Minibinder variants against the calcitonin receptor

A tyrosine on a helix of the calcitonin receptor lay at the middle of the binding site, with a methionine and another tyrosine beside it and charged side chains around them. A 68-residue minibinder was modelled with its strands against this helix. All structures and binding outcomes described here came from computation, and none was measured.

Target sequence: MRFIFTSRFLALFLFLHNPTTIFPTNSNQTFSTTEPEPFLYVVGRKKMMDAQYKCYERMRQLPPYQGEGPYCNRTWDGWLCWDDTPAGVLSYQLCPDYFPDFDPSEKATKYCDEKGVWFKHPENNRTWSNYTMCNAFTPEKLQNAFVLYYLAIVGHSYQFSP

Starting binder sequence: MNDFDDDIKFYYNPAEDRIYALYADEDGDVMVSFREGDELVDQKLESDEPLTLEDWMEIFEANGFELL

This is the structural model for those sequences.
């Protein structure tokens, strides 16, 4: 079995796992990342991976929770990192910018209940964070869309009338 | 939720105190990613025989990497 790594640790890891395996010697390994891929997809995926990486680093570096009473443990929810949070607190942070249809000026939220348990969605009883505002049309956005639509209709009709 | 995060597996190596991301790209190639300074570096994992993401996960875990 052969493999190619540029990381010293990964090379040591694979060597320790299979010390008698023929070690890949090709220095022209997978490091060439000249991006033939679609730009927006690659950028969004990289941002998400970097955020998750930083989340796990943060979670390992921070000391144990130092407050009193029940709390929710730090966690990565799949898109954002949530710190240790006191019971009864609705935590919030800006929406991520991984997707073109997310508005990064809106907020995602995660509720830590009074027992120190992260909120679970009632339909599947799974831990859930609220991202619904990240790609939602707010009442203000809907009102502005109606105004623009009305102006387009009126302007179109006006063009047909002398 | 998005399915993106289900495709990426993060491992912690206690011997090095370092985190690695393991994933399959759109072509099905198995990639490993890690931070070098301020950069996130991607490397393609190659082997004499084709190995799946699950195969590489087993190799990582057998060598003391902890799935996060």
């Amino acid at each position: 079995m052969r493999f190619i790594f540029t990381s010293r640790f990964l090379a040591l890891f694979l060597f320790l796992h299979n010390p008698t395996t023929i070690f890949p010697t090709n220095s022209n390994q997978t490091f060439s990342t000249t991006e033939p891929e679609p730009f927006l997809y690659v950028v969004g995926r990289k941002k998400m991976m970097d955020a998750q990486y930083k989340c796990y680093e943060r979670m390992r570096q921070l000391p144990p929770y130092q407050g009193e009473g029940p709390y929710c443990n730090r966690t990565w929810d799949g898109w954002l990192c949530w710190d240790d949070t006191p019971a009864g607190v609705l935590s919030y942070q800006l929406c991520p910018d991984y997707f073109p249809d997310f508005d990064p000026s809106e907020k995602a939220t995660k509720y830590c209940d009074e027992k120190g348990v992260w909120f679970k969605h009632p339909e599947n009883n799974r831990t859930w964070s609220n991202y619904t505002m990240c790609n939602a049309f707010t009442p203000e956005k809907l009102q502005n869309a109606f105004v623009l639509y009305y102006l387009a209709i009126v302007g179109h009709s006006y063009q047909f009338s002398p | 939720m998005n399915d993106f995060d289900d495709d990426i597996k993060f491992y912690y190596n206690p011997a090095e105190d370092r985190i690695y991301a393991l994933y399959a790209d759109e072509d099905g190639d198995v990639m490993v990613s890690f931070r070098e300074g301020d950069e996130l570096v991607d490397q393609k994992l190659e082997s004499d025989e084709p190995l799946t993401l699950e195969d590489w996960m087993e190799i990582f875990e057998a060598n003391g990497f902890e799935l996060l």

Every edit was made in the binder. Each variant was built on and compared with the reference, the best design up to that point.

Variant 1. The edits were E to T at position 16 and N to Y at position 63. Binder loop residue E16 had rested against target F9, while N63, in the binder's helix, had no lasting contact. The pair was expected to hurt greatly. No reliable pose emerged, and the sparse original contacts did not explain why.

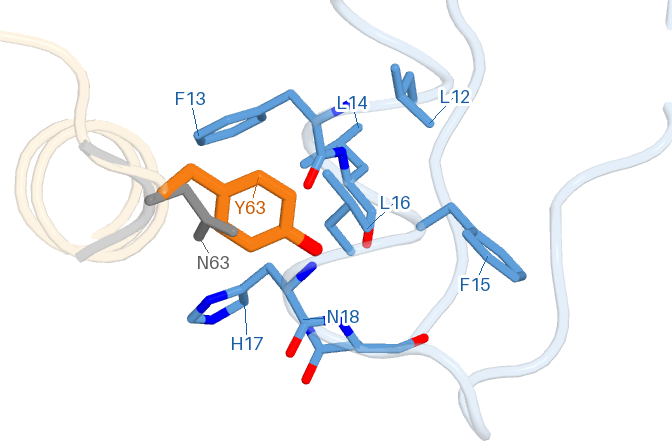
N to Y at position 63 near target L12 to N18, with the old side chain gray, the new one orange and target residues blue. Here and below, any dashes link polar atoms that lie close in one sampled model; the text goes by what most predictions agree on, which may be fewer bonds.

Variant 2. F to I at position 10 came with Q to V at position 43. From the binder's first strand, F10 had nestled among target M49, Q52, Y53 and Y56; binder Q43 had no regular partner. These edits were expected to hurt badly, and the binder could not be placed with confidence. Isoleucine probably could not replace the ring's broad contact with the target tyrosines.

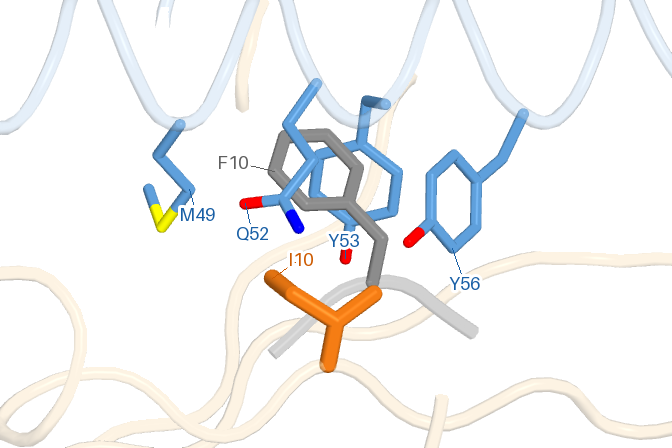
F to I at position 10, among target M49, Q52, Y53 and Y56.

Variant 3. F to A at position 10 removed the ring facing the target helix, and Y to V at position 20 changed a second-strand residue without a stable contact. Together they were expected to hurt severely. The pose was uncertain, but alanine would plausibly leave a hollow between target M49 and Y56.

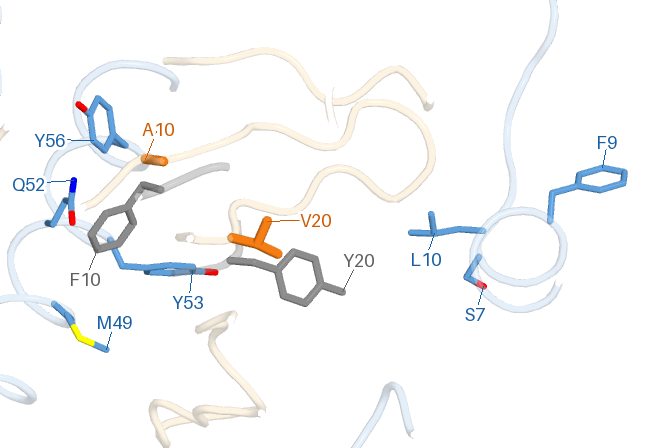
F to A at position 10 and Y to V at position 20, with target residues including F9, M49, Y53 and Y56.

Variant 4. The same ring was replaced by F to V at position 10, alongside F to W at position 60, a helix site with no consistent target contact. This was expected to hurt greatly. No dependable pose resulted. Valine may have been too short to reach the target tyrosines, though tryptophan could also have strained the binder's fold.

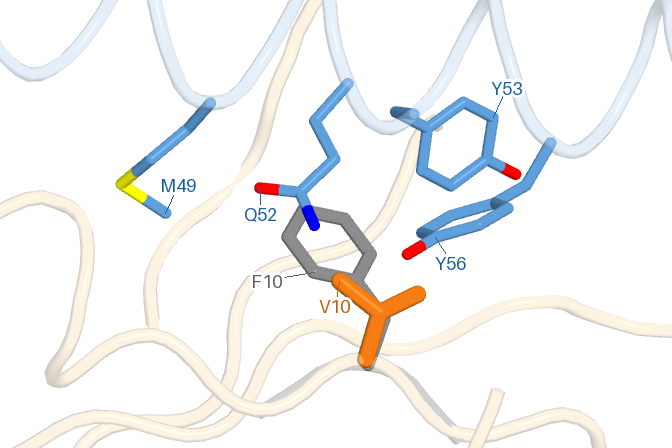
F to V at position 10, beside target M49, Q52, Y53 and Y56.

Variant 5. F to W at position 10 enlarged that ring, and R to Y at position 35 replaced a third-strand arginine that had formed a salt bridge with target D50 and leaned on target Y53. The combination was expected to hurt, though less than the preceding variants. Its placement was unresolved. An aromatic ring perhaps preserved some packing, while tyrosine could not supply arginine's charge.

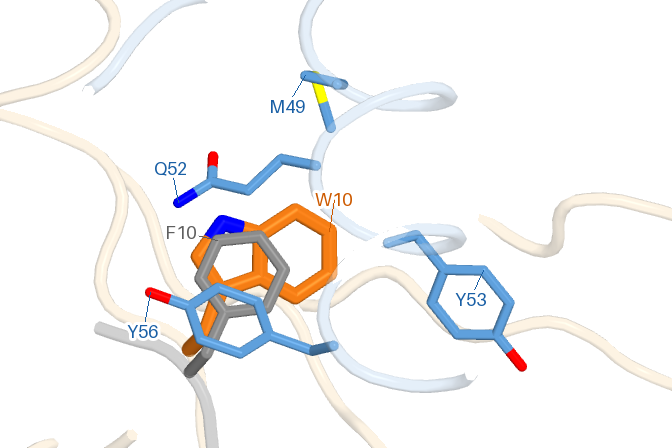
F to W at position 10, with target M49, Q52, Y53 and Y56.

Variant 6. R to I at position 35 removed the partner of target D50, and D to Q at position 48 altered a loop residue with no settled contact. The edits were expected to hurt. With no trustworthy pose, loss of the salt bridge was only a likely cause.

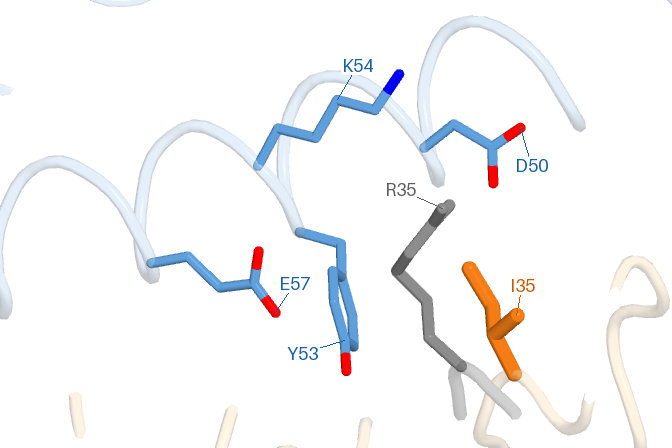
R to I at position 35, near target D50, Y53, K54 and E57.

Variant 7. F to I at position 10 was paired with F to Y at position 34. Binder F10 had sat against the target helix, whereas F34, on the third strand, had only grazed target Y53. The pair was expected to hurt badly and gave no clear pose. The resemblance to variant 2 pointed to the shared loss of the ring at position 10.

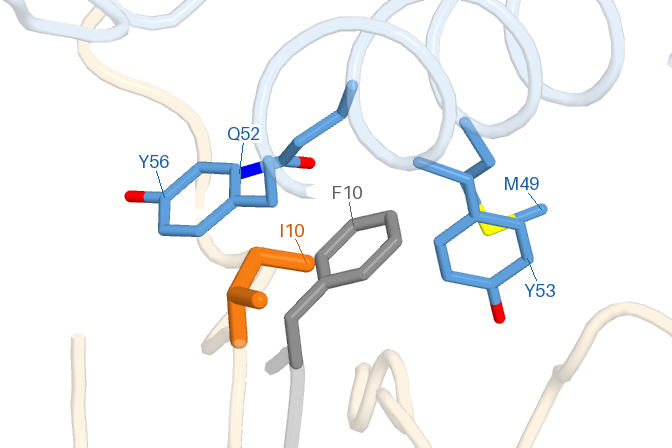
F to I at position 10, facing target M49, Q52, Y53 and Y56.

Variant 8. The edits were E to I at position 16, next to target F9, and A to Q at position 24, where the second strand made a backbone hydrogen bond to target R45. They were expected to hurt severely. No firm placement was found, and since a backbone bond needs no particular side chain, the cause stayed unclear.

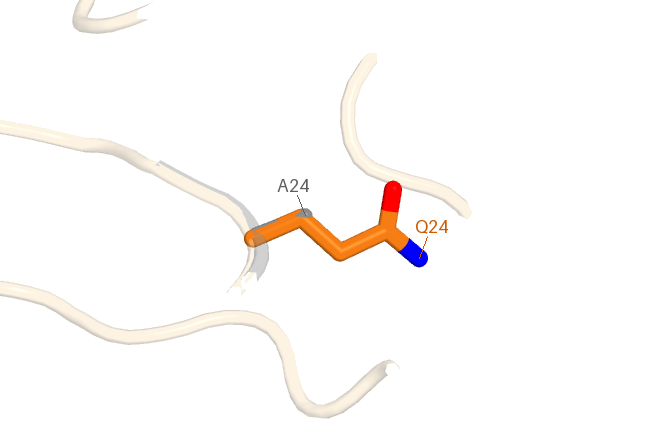
A to Q at position 24, with no target residue near enough to draw.

Variant 9. The fourth strand received L to R at position 40 and D to V at position 42. The leucine had touched target M49 and D50, and the aspartate had formed a salt bridge with target K46. The edits were expected to make little difference. In a shifted pose, binder R40 still met target M49, while binder V42 had no steady partner. Binder Y23 left target R45, and binder N63 reached target L16. The bridge was perhaps dispensable, or its loss was offset.

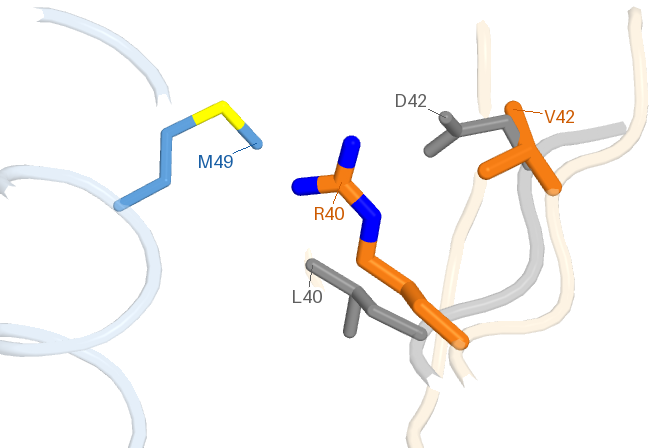
L to R at position 40 and D to V at position 42, with target M49.

Variant 10. A to L at position 24 accompanied S to A at position 33. Binder A24 had made the backbone bond to target R45, and third-strand S33 had brushed target M49. This pair was expected to help greatly, and both edits passed into the new reference. Binder L24 kept the bond, and A33 lightly touched target M49 and Y53. As the pose shifted, binder R35 gained contact with target K54 and binder Y23 lost target R45. Alanine may have suited the nonpolar patch better than serine's hydroxyl, but these modest changes did not fully explain the gain or separate the edits.

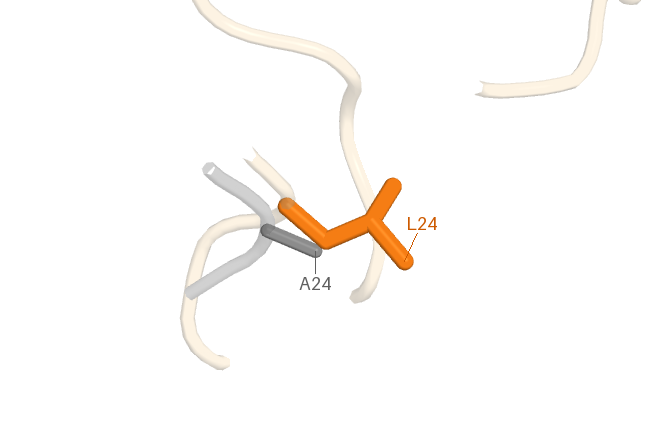
A to L at position 24, with no target residue within drawing distance.

Variant 11. E to L at position 16 and D to F at position 48 replaced loop residues that had no persistent target contact in this reference. The result was expected to hurt badly. No reliable pose was obtained, and the contacts offered no explanation, although exposed loops generally favor polar side chains.

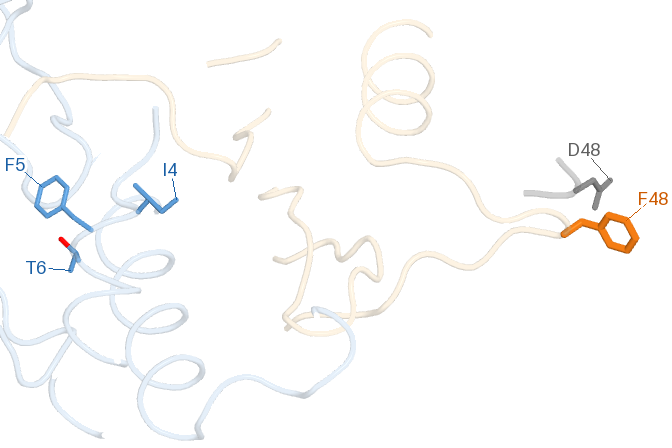
D to F at position 48, near target I4, F5 and T6.

Variant 12. The third strand took M to I at position 31, which had no regular partner, and F to Y at position 34, which had skimmed target Y53. These were expected to hurt. Neither position changed its contacts, but the binder moved, its L40 losing target D50 and its N63 meeting target L12. The effect was therefore probably indirect.

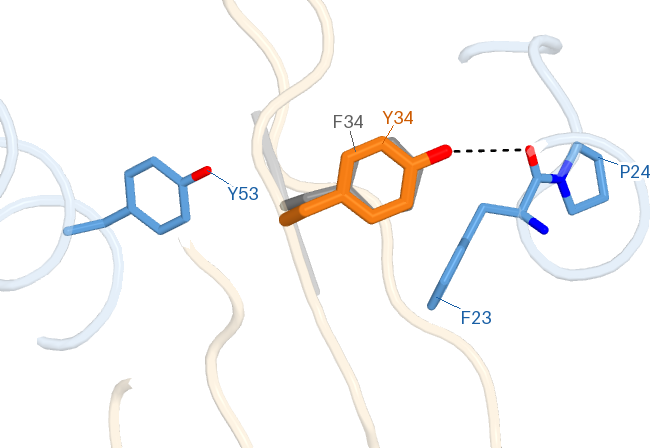
F to Y at position 34, with target F23, P24 and Y53.

Variant 13. D to Y at position 5 changed a loop residue lacking a stable contact, and A to V at position 21 enlarged a second-strand residue lying against target M49. The edits were expected to help, and the variant became the reference. The binder adopted a different pose, with Y5 against target R45 and M48 and V21 still on target M49. The ring probably widened the buried surface, and valine may have fitted more snugly, but neither edit was tested alone.

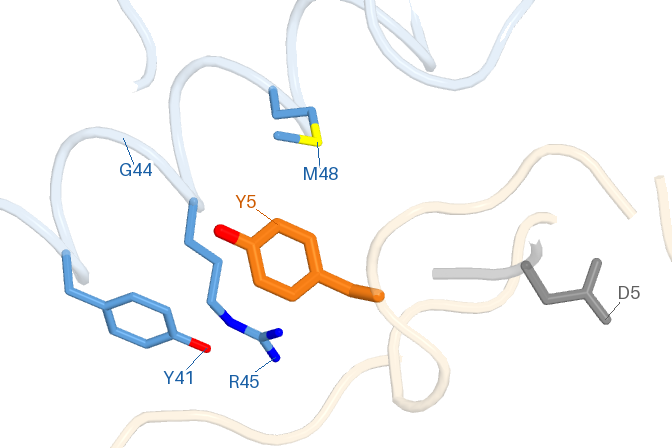
D to Y at position 5, with target Y41, G44, R45 and M48.

Variant 14. E to R at position 26 reversed a loop charge beside target V42, and F to L at position 65 changed a loop residue with no lasting contact. The pair was expected neither to help nor to hurt appreciably. The pose shifted, binder R26 just reached target P36, E37 and V42, and binder L65 found no partner. Charge seemed to matter little at this edge.

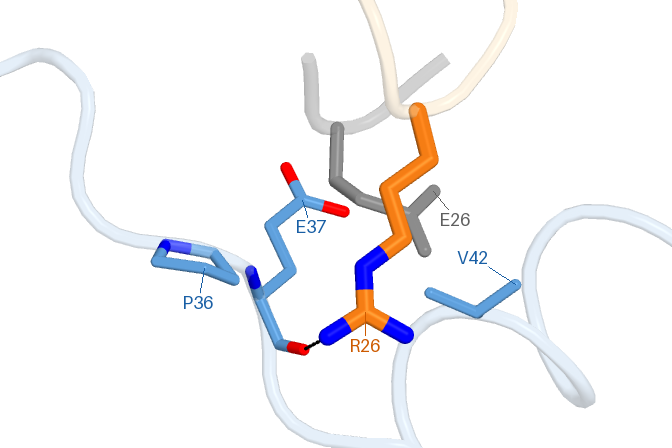
E to R at position 26, near target P36, E37 and V42.

Variant 15. The edits were D to E at position 3 and R to Q at position 35. Binder loop residue D3 had hydrogen-bonded to target Q52. Binder R35 had bridged to target D50 and E57, made a backbone hydrogen bond with target Y53, and lain against both Y53 and the like-charged K54. The variant was expected to hurt severely. In the shifted pose, binder E3 had no steady contact and Q35 bonded to target D101. Binder N2 lost target G78, and binder F4 lost target M48 and W79. Losing the salt bridges and loosening the N-terminal loop probably both contributed.

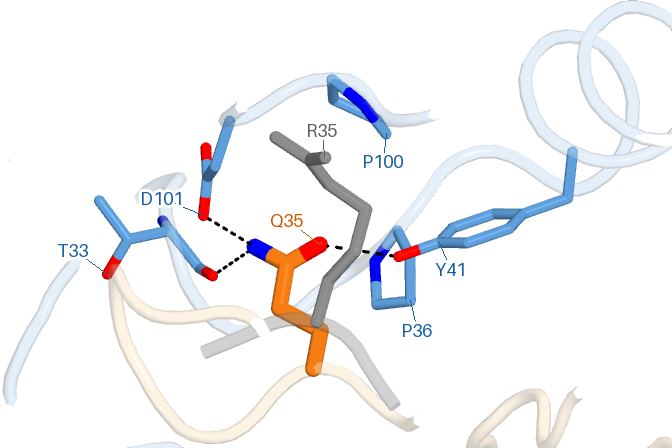
R to Q at position 35, with target residues including Y41, P100 and D101.

Variant 16. E to T at position 16, a site without a regular partner, was combined with R to K at position 35, the site bridging target D50 and E57. This was expected to hurt greatly, and the pose was left uncertain. Lysine kept the charge but may have lacked arginine's reach and forked hydrogen bonding. However, every variant editing position 16 had also fared poorly.

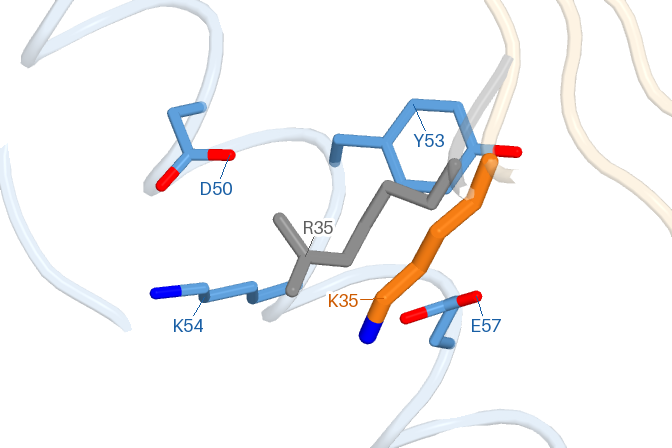
R to K at position 35, beside target D50, Y53, K54 and E57.

Variant 17. L to R at position 40 came with I to Q at position 59. Binder L40 had rested on target M49 and Y53, while helix residue I59 had no consistent target contact. The edits were expected to hurt. In a different pose, binder R40 met target F99 and F102, and Q59 remained unengaged. Because variant 9 had tolerated this arginine, the cause may have been its changed surroundings or the polar edit in the binder's helix.

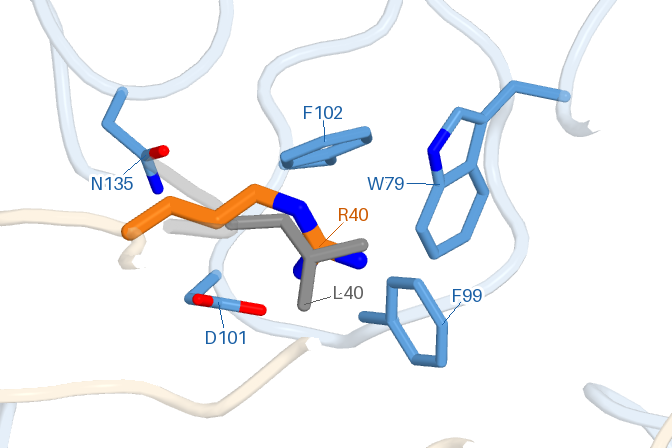
L to R at position 40, with target residues including W79, F99 and F102.

Variant 18. L to Y at position 24 and F to R at position 34 changed the residues that had made the backbone bond to target R45 and grazed target Y53, respectively. They were expected to hurt badly. Binder Y24 kept the bond and R34 met target P19, but the pose shifted. Binder N2, D3 and F4 parted from target G78, Q52 and W79, although F4 gained target R45. Displacement of that loop was a plausible cause.

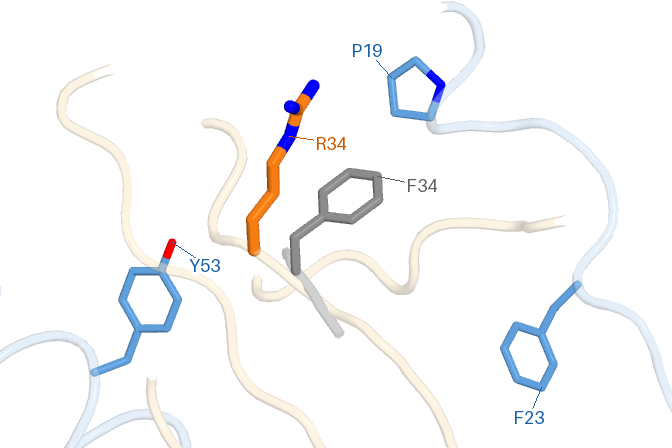
F to R at position 34, near target P19, F23 and Y53.

Variant 19. F to A at position 10 was joined by I to Y at position 19. Binder F10 had contacted target M49, Q52, Y53 and Y56. Second-strand I19 had lain along target Y53, Y56, E57 and R60, with a backbone hydrogen bond to Y53. The pair was expected to hurt severely, and no convincing pose emerged. The missing ring was a likely cause, possibly compounded by crowding from the new tyrosine.

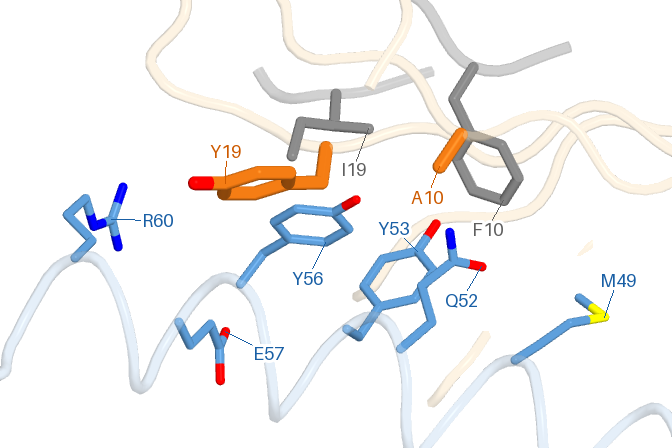
I to Y at position 19 and F to A at position 10, with target M49, Q52, Y53, Y56, E57 and R60.

The best design overall was variant 13, which carried Y5, V21, L24 and A33. It had a confidently modelled interface and was predicted to bind far better than the start.

Final binder sequence: MNDFYDDIKFYYNPAEDRIYVLYLDEDGDVMVAFREGDELVDQKLESDEPLTLEDWMEIFEANGFELL

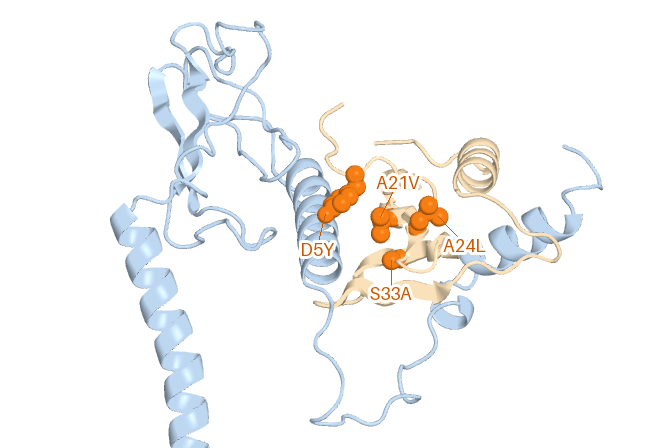
The whole final complex, with the target pale blue, the binder pale orange and side chains that differ from the start as orange spheres.

The predictions favored a binder that covered target M49, Y53 and Y56 with nonpolar side chains and paired with the neighboring acids. The clearest preferences were phenylalanine at binder position 10 and arginine at 35, facing target D50 and E57, although edits always came in pairs. Binder I19, V21, Y23 and L40 completed the packing, and Y12 hydrogen-bonded to target R60. Leucine at 24 with alanine at 33 was favored, as was tyrosine at 5 with valine at 21, in a pose that held the N-terminal loop against target M48, Q52, G78 and W79. The predictions argued against shrinking binder F10, replacing R35 or displacing that loop and, for less clear reasons, against changing binder E16 or F34.